Side-chain replacements in a nanobody directed at a Sphaerotilaceae anti-sigma-factor antagonist

The site on this anti-sigma-factor antagonist from Sphaerotilaceae poses a problem of mixed chemistry. Its helices present leucines, an alanine and a phenylalanine, close to arginines, a glutamine and a loop with accessible backbone groups. A binder has to cover the nonpolar surface while leaving the neighbouring polar groups with water or suitable partners. All structures and effects described here are computed, from predicted complexes evaluated at their interface, and none is measured.

The target sequence is: MSHVFDLPGELTIFSAAETRTALLAWLGGLPAEPEQPIELDAGQVLDIDGAGVQLLCAFSALMSRQDRAWRLVSPGDTLIQRCRTAGLSAWIDRHAGPAGTEALS

The starting binder, a nanobody (VHH) of 114 residues, is: DVQLQESGGGLVQAGGSLRLSCAASGSVSSLLRMGWWRQAPGKEREFVARIYQNGDIDLADSVKGRFTISIDSAENTLALQMNRLKPEDTAVYYCFAEDWDDYWGQGTQVTVSS

In silico complex, binder last:
């Protein structure tokens, strides 16, 4: 069972609905008590718009309601900058990090 | 776009049994979790039981060994079998379901007399 969901290269109005559906199906297959925190792997994300940011925020809110720990891993500069421009600097700083490569741990 | 309807509540003697049902309609194939919460007069709503899409089950400690949760996916019906009922189980029982949103039923009264 994989605790990692690979975000698509395009996370925009054109792909958000499909990504939302895939995320929900993937979450439905996870155990109630996962062995590791959920990770959204953003390493392939090359294009993101407001719909993509909204999807990430909705995912974050869902995880909070389910009391599930999670991280956004390997976000590129494009994704980070879009979040900061949208006023989500604290949010991205809280949730972002490279997969298994945290400094000082 | 999920609607929940509870049934099966009523009055029962201590030590007795009841089976609650919750019929789900709408976009039910994508639900992540379904379950039951209850609220006694003057108290906060408390968790009773839930079942995950993959079949995993959580039960509150106060009902373990007495309550069983199950789902009939062909009829999209969640059930709560309540055995060895105690007066402390008296409450309004609410069905809930979750996808990207939370959905709640209107509740069904369970009264356990001593």
């Amino acid at each position: 069972m994989s605790h990692v969901f690979d975000l698509p290269g395009e996370l925009t109005i054109f792909s958000a609905a499909e990504t939302r559906t895939a995320l929900l199906a993937w979450l439905g297959g996870l155990p109630a008590e996962p062995e590791q925190p959920i990770e959204l792997d953003a390493g392939q994300v090359l294009d993101i718009d407001g719909a993509g940011v909204q999807l990430l925020c909705a995912f974050s809110a869902l995880m909070s309601r389910q009391d599930r720990a999670w991280r956004l891993v390997s976000p590129g500069d494009t994704l980070i900058q879009r979040c900061r421009t949208a006023g989500l600097s604290a949010w991205i700083d809280r949730h972002a990090g490279p997969a298994g490569t945290e400094a000082l741990s | 776009d999920v609607q929940l309807q509870e049934s099966g509540g009523g009055l029962v003697q201590a030590g007795g049994s009841l089976r609650l049902s919750c019929a789900a309609s709408g976009s039910v194939s994508s639900l992540l979790r379904m379950g039951w919460w209850r609220q006694a007069p003057g108290k906060e709503r408390e968790f009773v039981a839930r079942i995950y899409q993959n079949g995993d089950i959580d039960l509150a400690d106060s009902v373990k060994g007495r309550f069983t949760i199950s789902i009939d996916s062909a009829e999209n019906t969640l059930a709560l079998q309540m055995n060895r009922l105690k007066p402390e189980d008296t409450a309004v029982y609410y069905c809930f379901a979750e996808d990207w949103d939370d959905y709640w039923g209107q509740g069904t009264q369970v009264t356990v007399s001593s």

Residues are numbered sequentially along each chain, not by an antibody convention. In the starting model, W100 in the binder's CDR3 lies among the target's helical side chains, with binder E98 and D102 facing target Q66 and R65, respectively. CDR1 rests against target L24, L27 and Q66, while CDR2 follows the stretch from target G28 to A32. Every replacement is in the binder, and each mutant is built on and compared with the baseline, the best design up to that point.

The complex between the target and the Q53→L mutant is predicted to be far less stable than that of the baseline. Q53, in CDR2, lies against target G28 at the end of a helix, whereas the leucine mutant yields no reliable binding geometry. Glycine offers little nonpolar surface and leaves its backbone accessible, which may suit a polar amide better than a branched hydrocarbon.

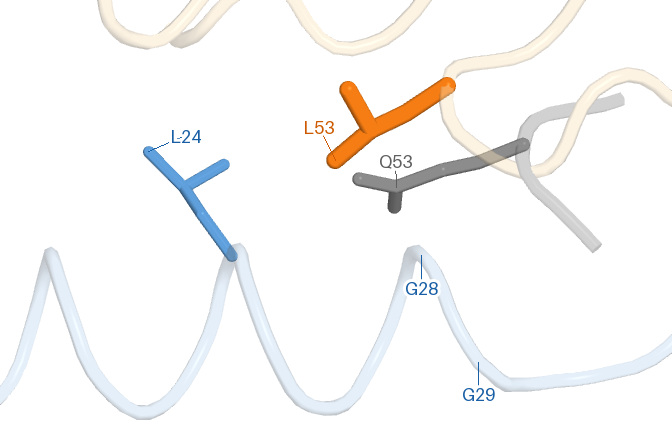
Binder Q53→L near target L24, G28 and G29, with the old side chain in gray, the new one in orange and target residues in blue. The close-ups each come from a single predicted structure, whose polar contacts are dashed; the text goes by what most predictions agree on, which may be fewer bonds.

The L32→I mutant is assessed as a severely impaired binder in the prediction. L32, in CDR1, nestles against target L24 and L27, and with isoleucine the complex cannot be modelled with confidence. The two residues are equal in size and similarly hydrophobic, but isoleucine branches next to the backbone. The fit against these target leucines therefore probably depends on shape.

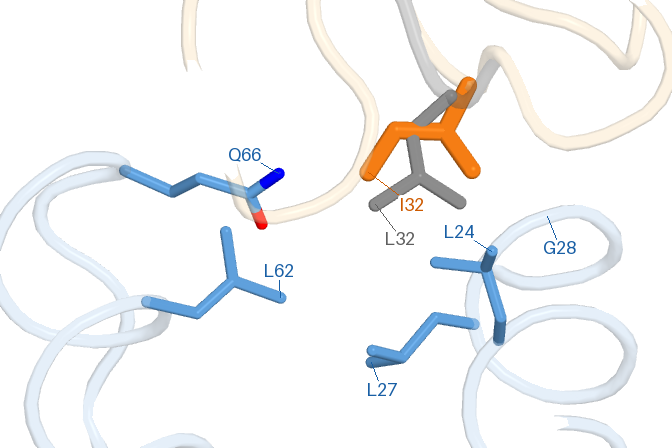
Binder L32→I, laid onto the earlier design's pose, with target L24, L27, G28, L62 and Q66.

In the Y52→A mutant, the binder's modelled hold on the target is much weaker. The CDR2 tyrosine covers A32 in the target loop, and once it is cut back to a methyl group no dependable placement is found. A broad ring plausibly supplies surface that a small target side chain cannot obtain from an equally small partner.

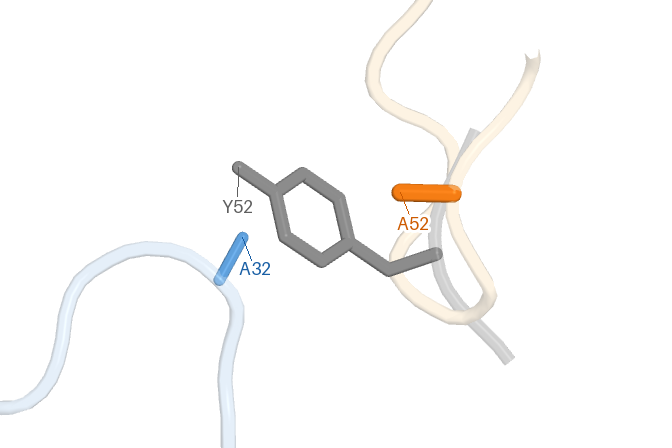
Binder Y52→A beside target A32.

For D101→G, the computed verdict on binding is sharply worse. D101, in CDR3, only grazes target R65, yet the glycine mutant has no well-defined bound arrangement. So marginal a contact does not explain the loss. One possibility is that glycine loosens the loop immediately after binder W100, and another is that the negative charge helps near the target arginine.

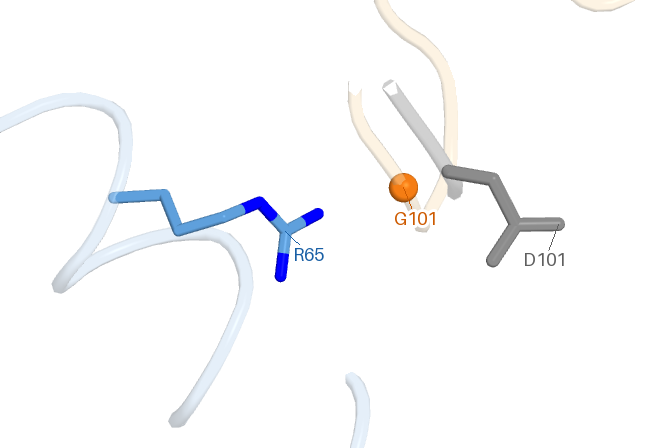
Binder D101→G beside target R65.

The replacement S30→I appears to hurt predicted binding badly. The small CDR1 serine touches target L24, while the isoleucine mutant cannot be positioned reliably on the target. A hydrophobic residue might seem a natural neighbour for leucine, but a bulkier, branched side chain may crowd this spot or disturb the conformation of CDR1.

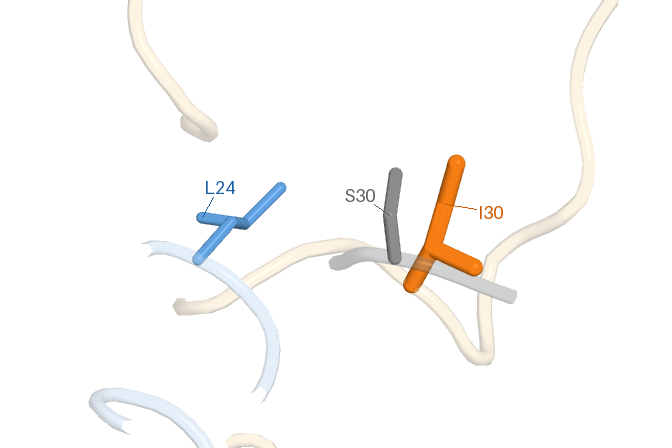
Binder S30→I beside target L24.

The L32→S mutant is expected to bind the target far less tightly than the baseline. The leucine's contacts with target L24 and L27 give way to an uncertain model of the complex. Serine is both shorter and polar, and would cover these side chains poorly. Together with the isoleucine result, this suggests that binder position 32 needs the reach and branching of leucine as well as its nonpolar character.

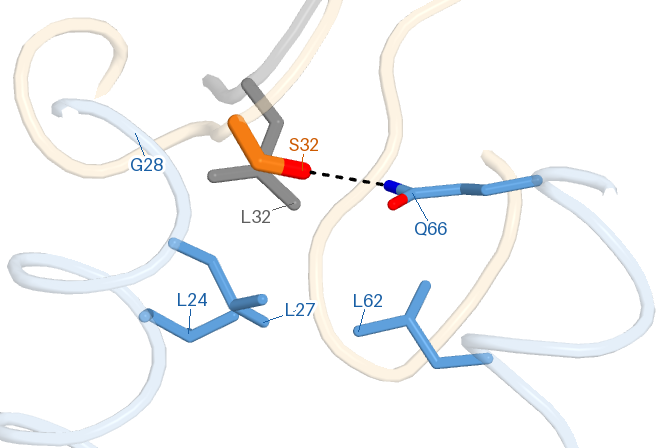
Binder L32→S with target L24, L27, G28, L62 and Q66.

The E98→D mutant emerges from the calculation as an improved binder and becomes the baseline. E98, in CDR3, presses against target L62 and Q66 and forms a hydrogen bond with Q66. Aspartate, shorter by one methylene, keeps the hydrogen bond and gives up the packing. The gain may come from holding the same polar partner with a less flexible side chain, or from drawing a charged group away from the nonpolar L62.

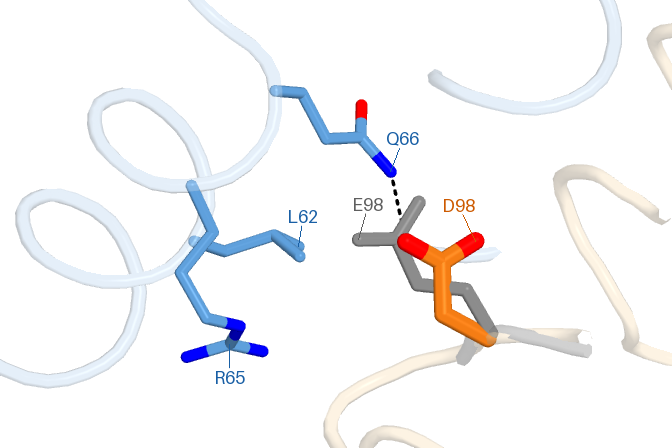
Binder E98→D with target L62, R65 and Q66.

With L31→F, the binder's predicted hold on the target is stronger, and this replacement is carried forward alongside D98. Neither leucine nor phenylalanine at this CDR1 position makes a persistent contact with the target, and the neighbouring binder S30 loses its contact with target L24. The contacts thus leave the improvement unexplained. An indirect effect on how CDR1 is supported is conceivable.

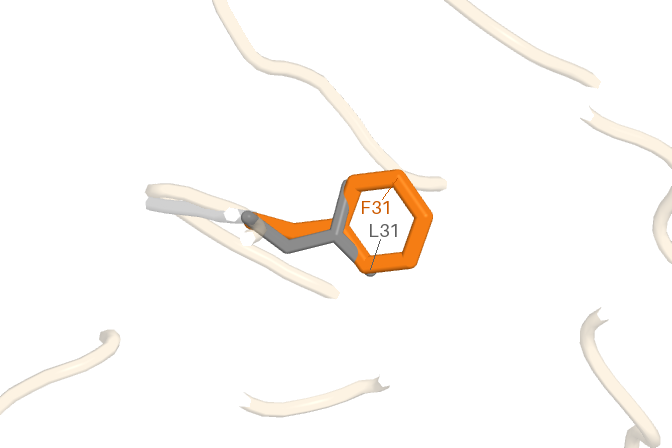
Binder L31→F, with no target residue close enough to be drawn.

The predicted verdict for D101→T is worsened binding, so aspartate stays. Threonine, like aspartate, merely brushes target R65, and the contacts offer no clear cause. Since threonine and glycine both fare worse, the carboxylate itself may matter, either through longer-range attraction to the arginine or by helping to shape CDR3.

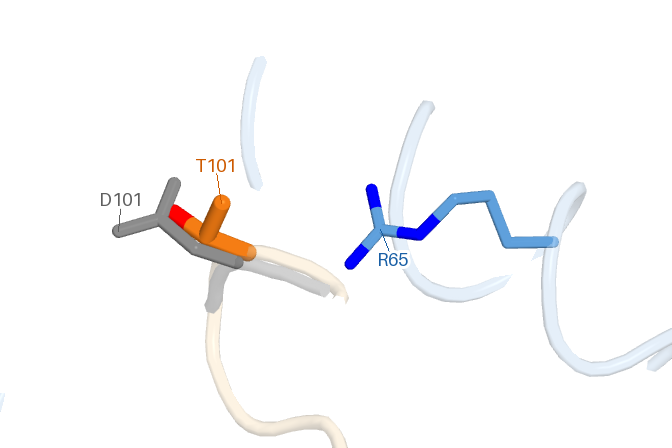
Binder D101→T beside target R65.

The replacement D98→E, which restores the original residue in a binder now carrying F31, seems to hurt computed binding and is not kept. Glutamate regains its packing against target L62 and Q66 and retains the hydrogen bond to Q66. The shorter acid is therefore preferred with either residue at binder position 31, and additional contact does not by itself make a better interface.

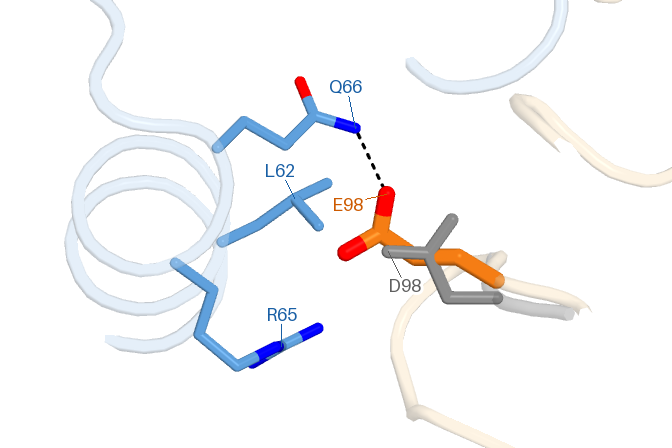
Binder D98→E with target L62, R65 and Q66.

The R33→S mutant is predicted to form a much looser complex than the baseline. R33, in CDR1, lies against target Q66, and the serine mutant settles into no trustworthy pose. Serine is probably too short to make this contact, and it also removes a positive charge from the vicinity of the binder's acidic CDR3.

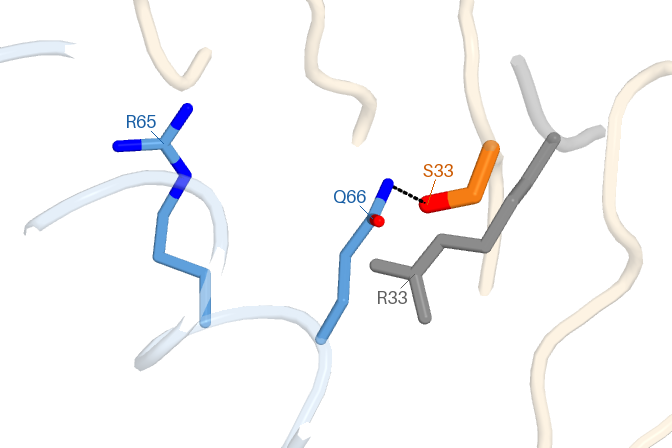
Binder R33→S with target R65 and Q66.

The R33→E mutant is likewise predicted to be a greatly impaired binder. Again the arginine's contact with target Q66 is exchanged for a complex that cannot be placed with confidence. Reversing the charge might look attractive with target R65 nearby, but neither the acid nor the small neutral residue is an adequate substitute. The length of arginine, its guanidinium group, or both, appear to be needed.

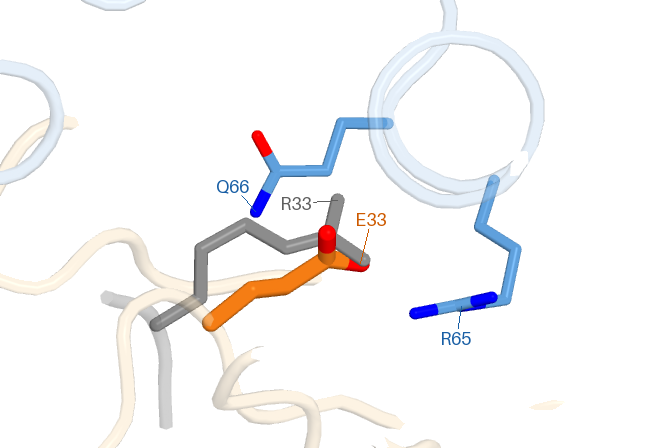
Binder R33→E with target R65 and Q66.

When Q53→L is made on the baseline containing F31 and D98, the modelled hold on the target is far weaker. This time a pose is obtained, with leucine resting on target G28 just as glutamine does, so the contacts alone do not account for the difference. The penalty in both backgrounds is consistent with a preference for a polar side chain beside this helix end.

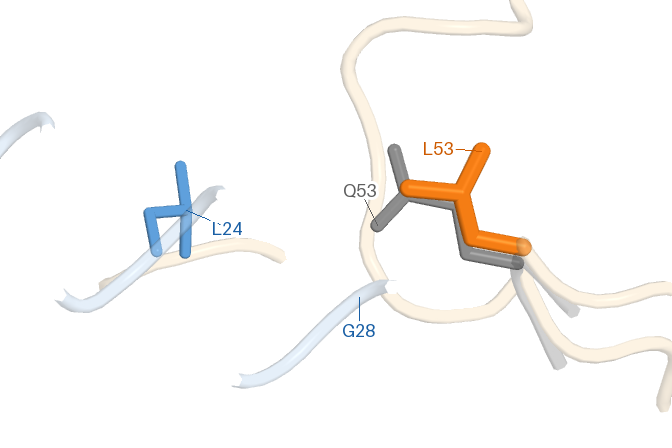
Binder Q53→L with target L24 and G28.

For W100→E, the computed verdict is a drastic worsening of binding. The tryptophan packs against target R20, L23, L24, L55, A58, F59 and L62, and binder position 100 also makes a backbone hydrogen bond to target R65. With glutamate there is no credible model of the complex. The likely reason is that a smaller, charged side chain leaves this largely hydrophobic pocket unfilled and is costly to strip of water, despite the nearby arginines.

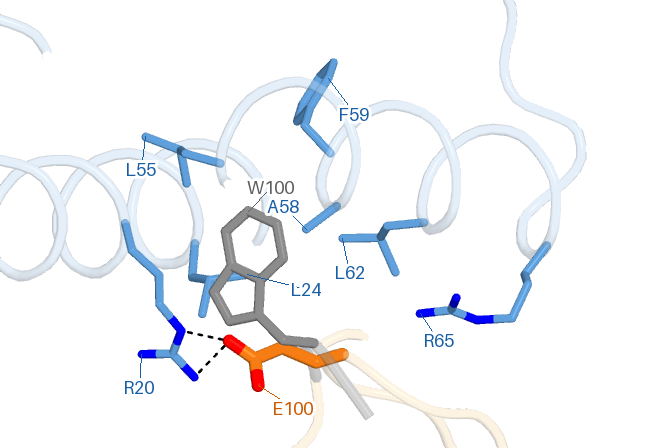
Binder W100→E with target R20, L24, L55, A58, F59, L62 and R65.

The replacement Y52→R appears to harm predicted binding greatly. Arginine still reaches target A32, as tyrosine does, so merely touching that residue is insufficient. A flexible, charged chain probably covers it less well than a ring, and it may also be repelled by target R68 nearby.

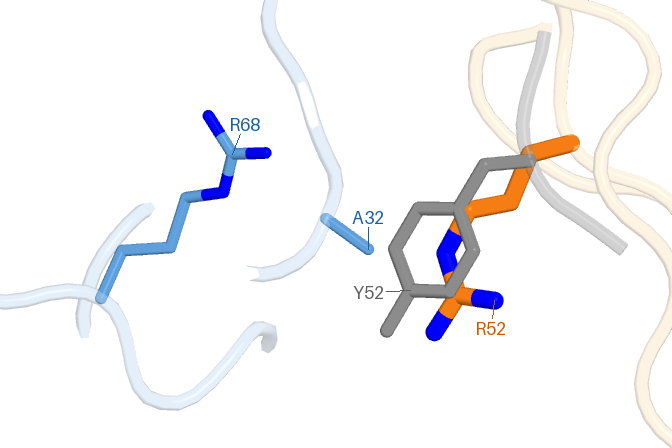
Binder Y52→R with target A32 and R68.

The Y52→W mutant is predicted to bind more tightly than the baseline, and the replacement is retained. Tryptophan preserves the contact with target A32 and extends to target R68. Its larger ring system offers more flat surface and can interact favorably with an arginine side chain. A preference for a broad aromatic group would explain the results for alanine, arginine and tryptophan alike.

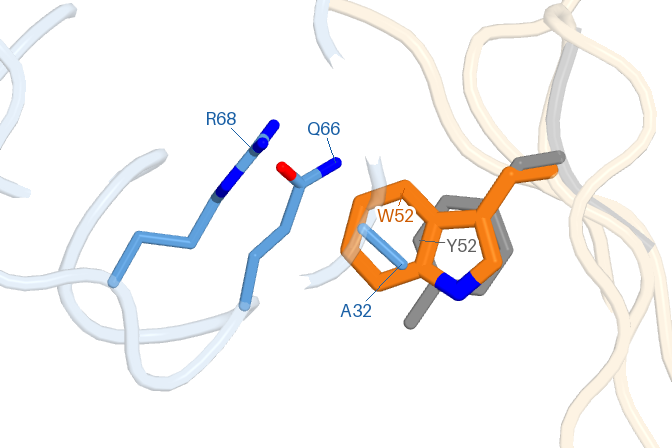
Binder Y52→W with target A32, Q66 and R68.

The best design overall carries L31→F + Y52→W + E98→D. It is predicted to bind far better than the starting nanobody, and its interface is modelled with confidence.

Its sequence is: DVQLQESGGGLVQAGGSLRLSCAASGSVSSFLRMGWWRQAPGKEREFVARIWQNGDIDLADSVKGRFTISIDSAENTLALQMNRLKPEDTAVYYCFADDWDDYWGQGTQVTVSS

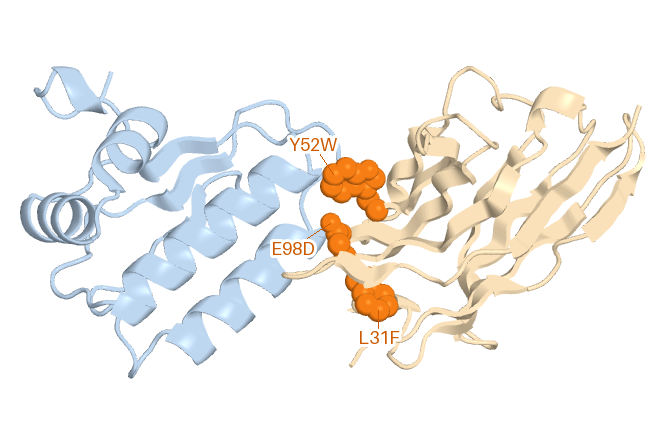
The whole final complex, with the target in pale blue, the binder in pale orange and the side chains that differ from the start as orange spheres.

In this final model, binder L32 also reaches target L62. Binder D98 forms a salt bridge with target R65 in addition to its hydrogen bond with Q66, while binder D102, the original salt-bridge partner, now simply lies against R65. Binder D99 touches target L24 and makes a backbone hydrogen bond to R65, and binder D56 keeps its hydrogen bond to the backbone of target A32. Binder R33 sits near the like charge of R65, although both replacements tested there fare much worse.

For this target, the predictions favor a binder with W100 filling the hydrophobic pocket between the helices, L32 fitted against target L24, L27 and L62, and a large aromatic residue at position 52 spanning target A32 and R68. Around these they favor the short acid D98 facing target R65 and Q66, the long R33 against Q66, and the polar Q53 beside target G28. They also favor binder F31 and D101, which have little or no direct contact with the target. They disfavor an acid in the tryptophan pocket, a shortened or differently branched side chain at binder position 32, a small or positively charged one at 52, serine or glutamate at 33, glutamate at 98, and branched hydrophobic residues at 30 and 53.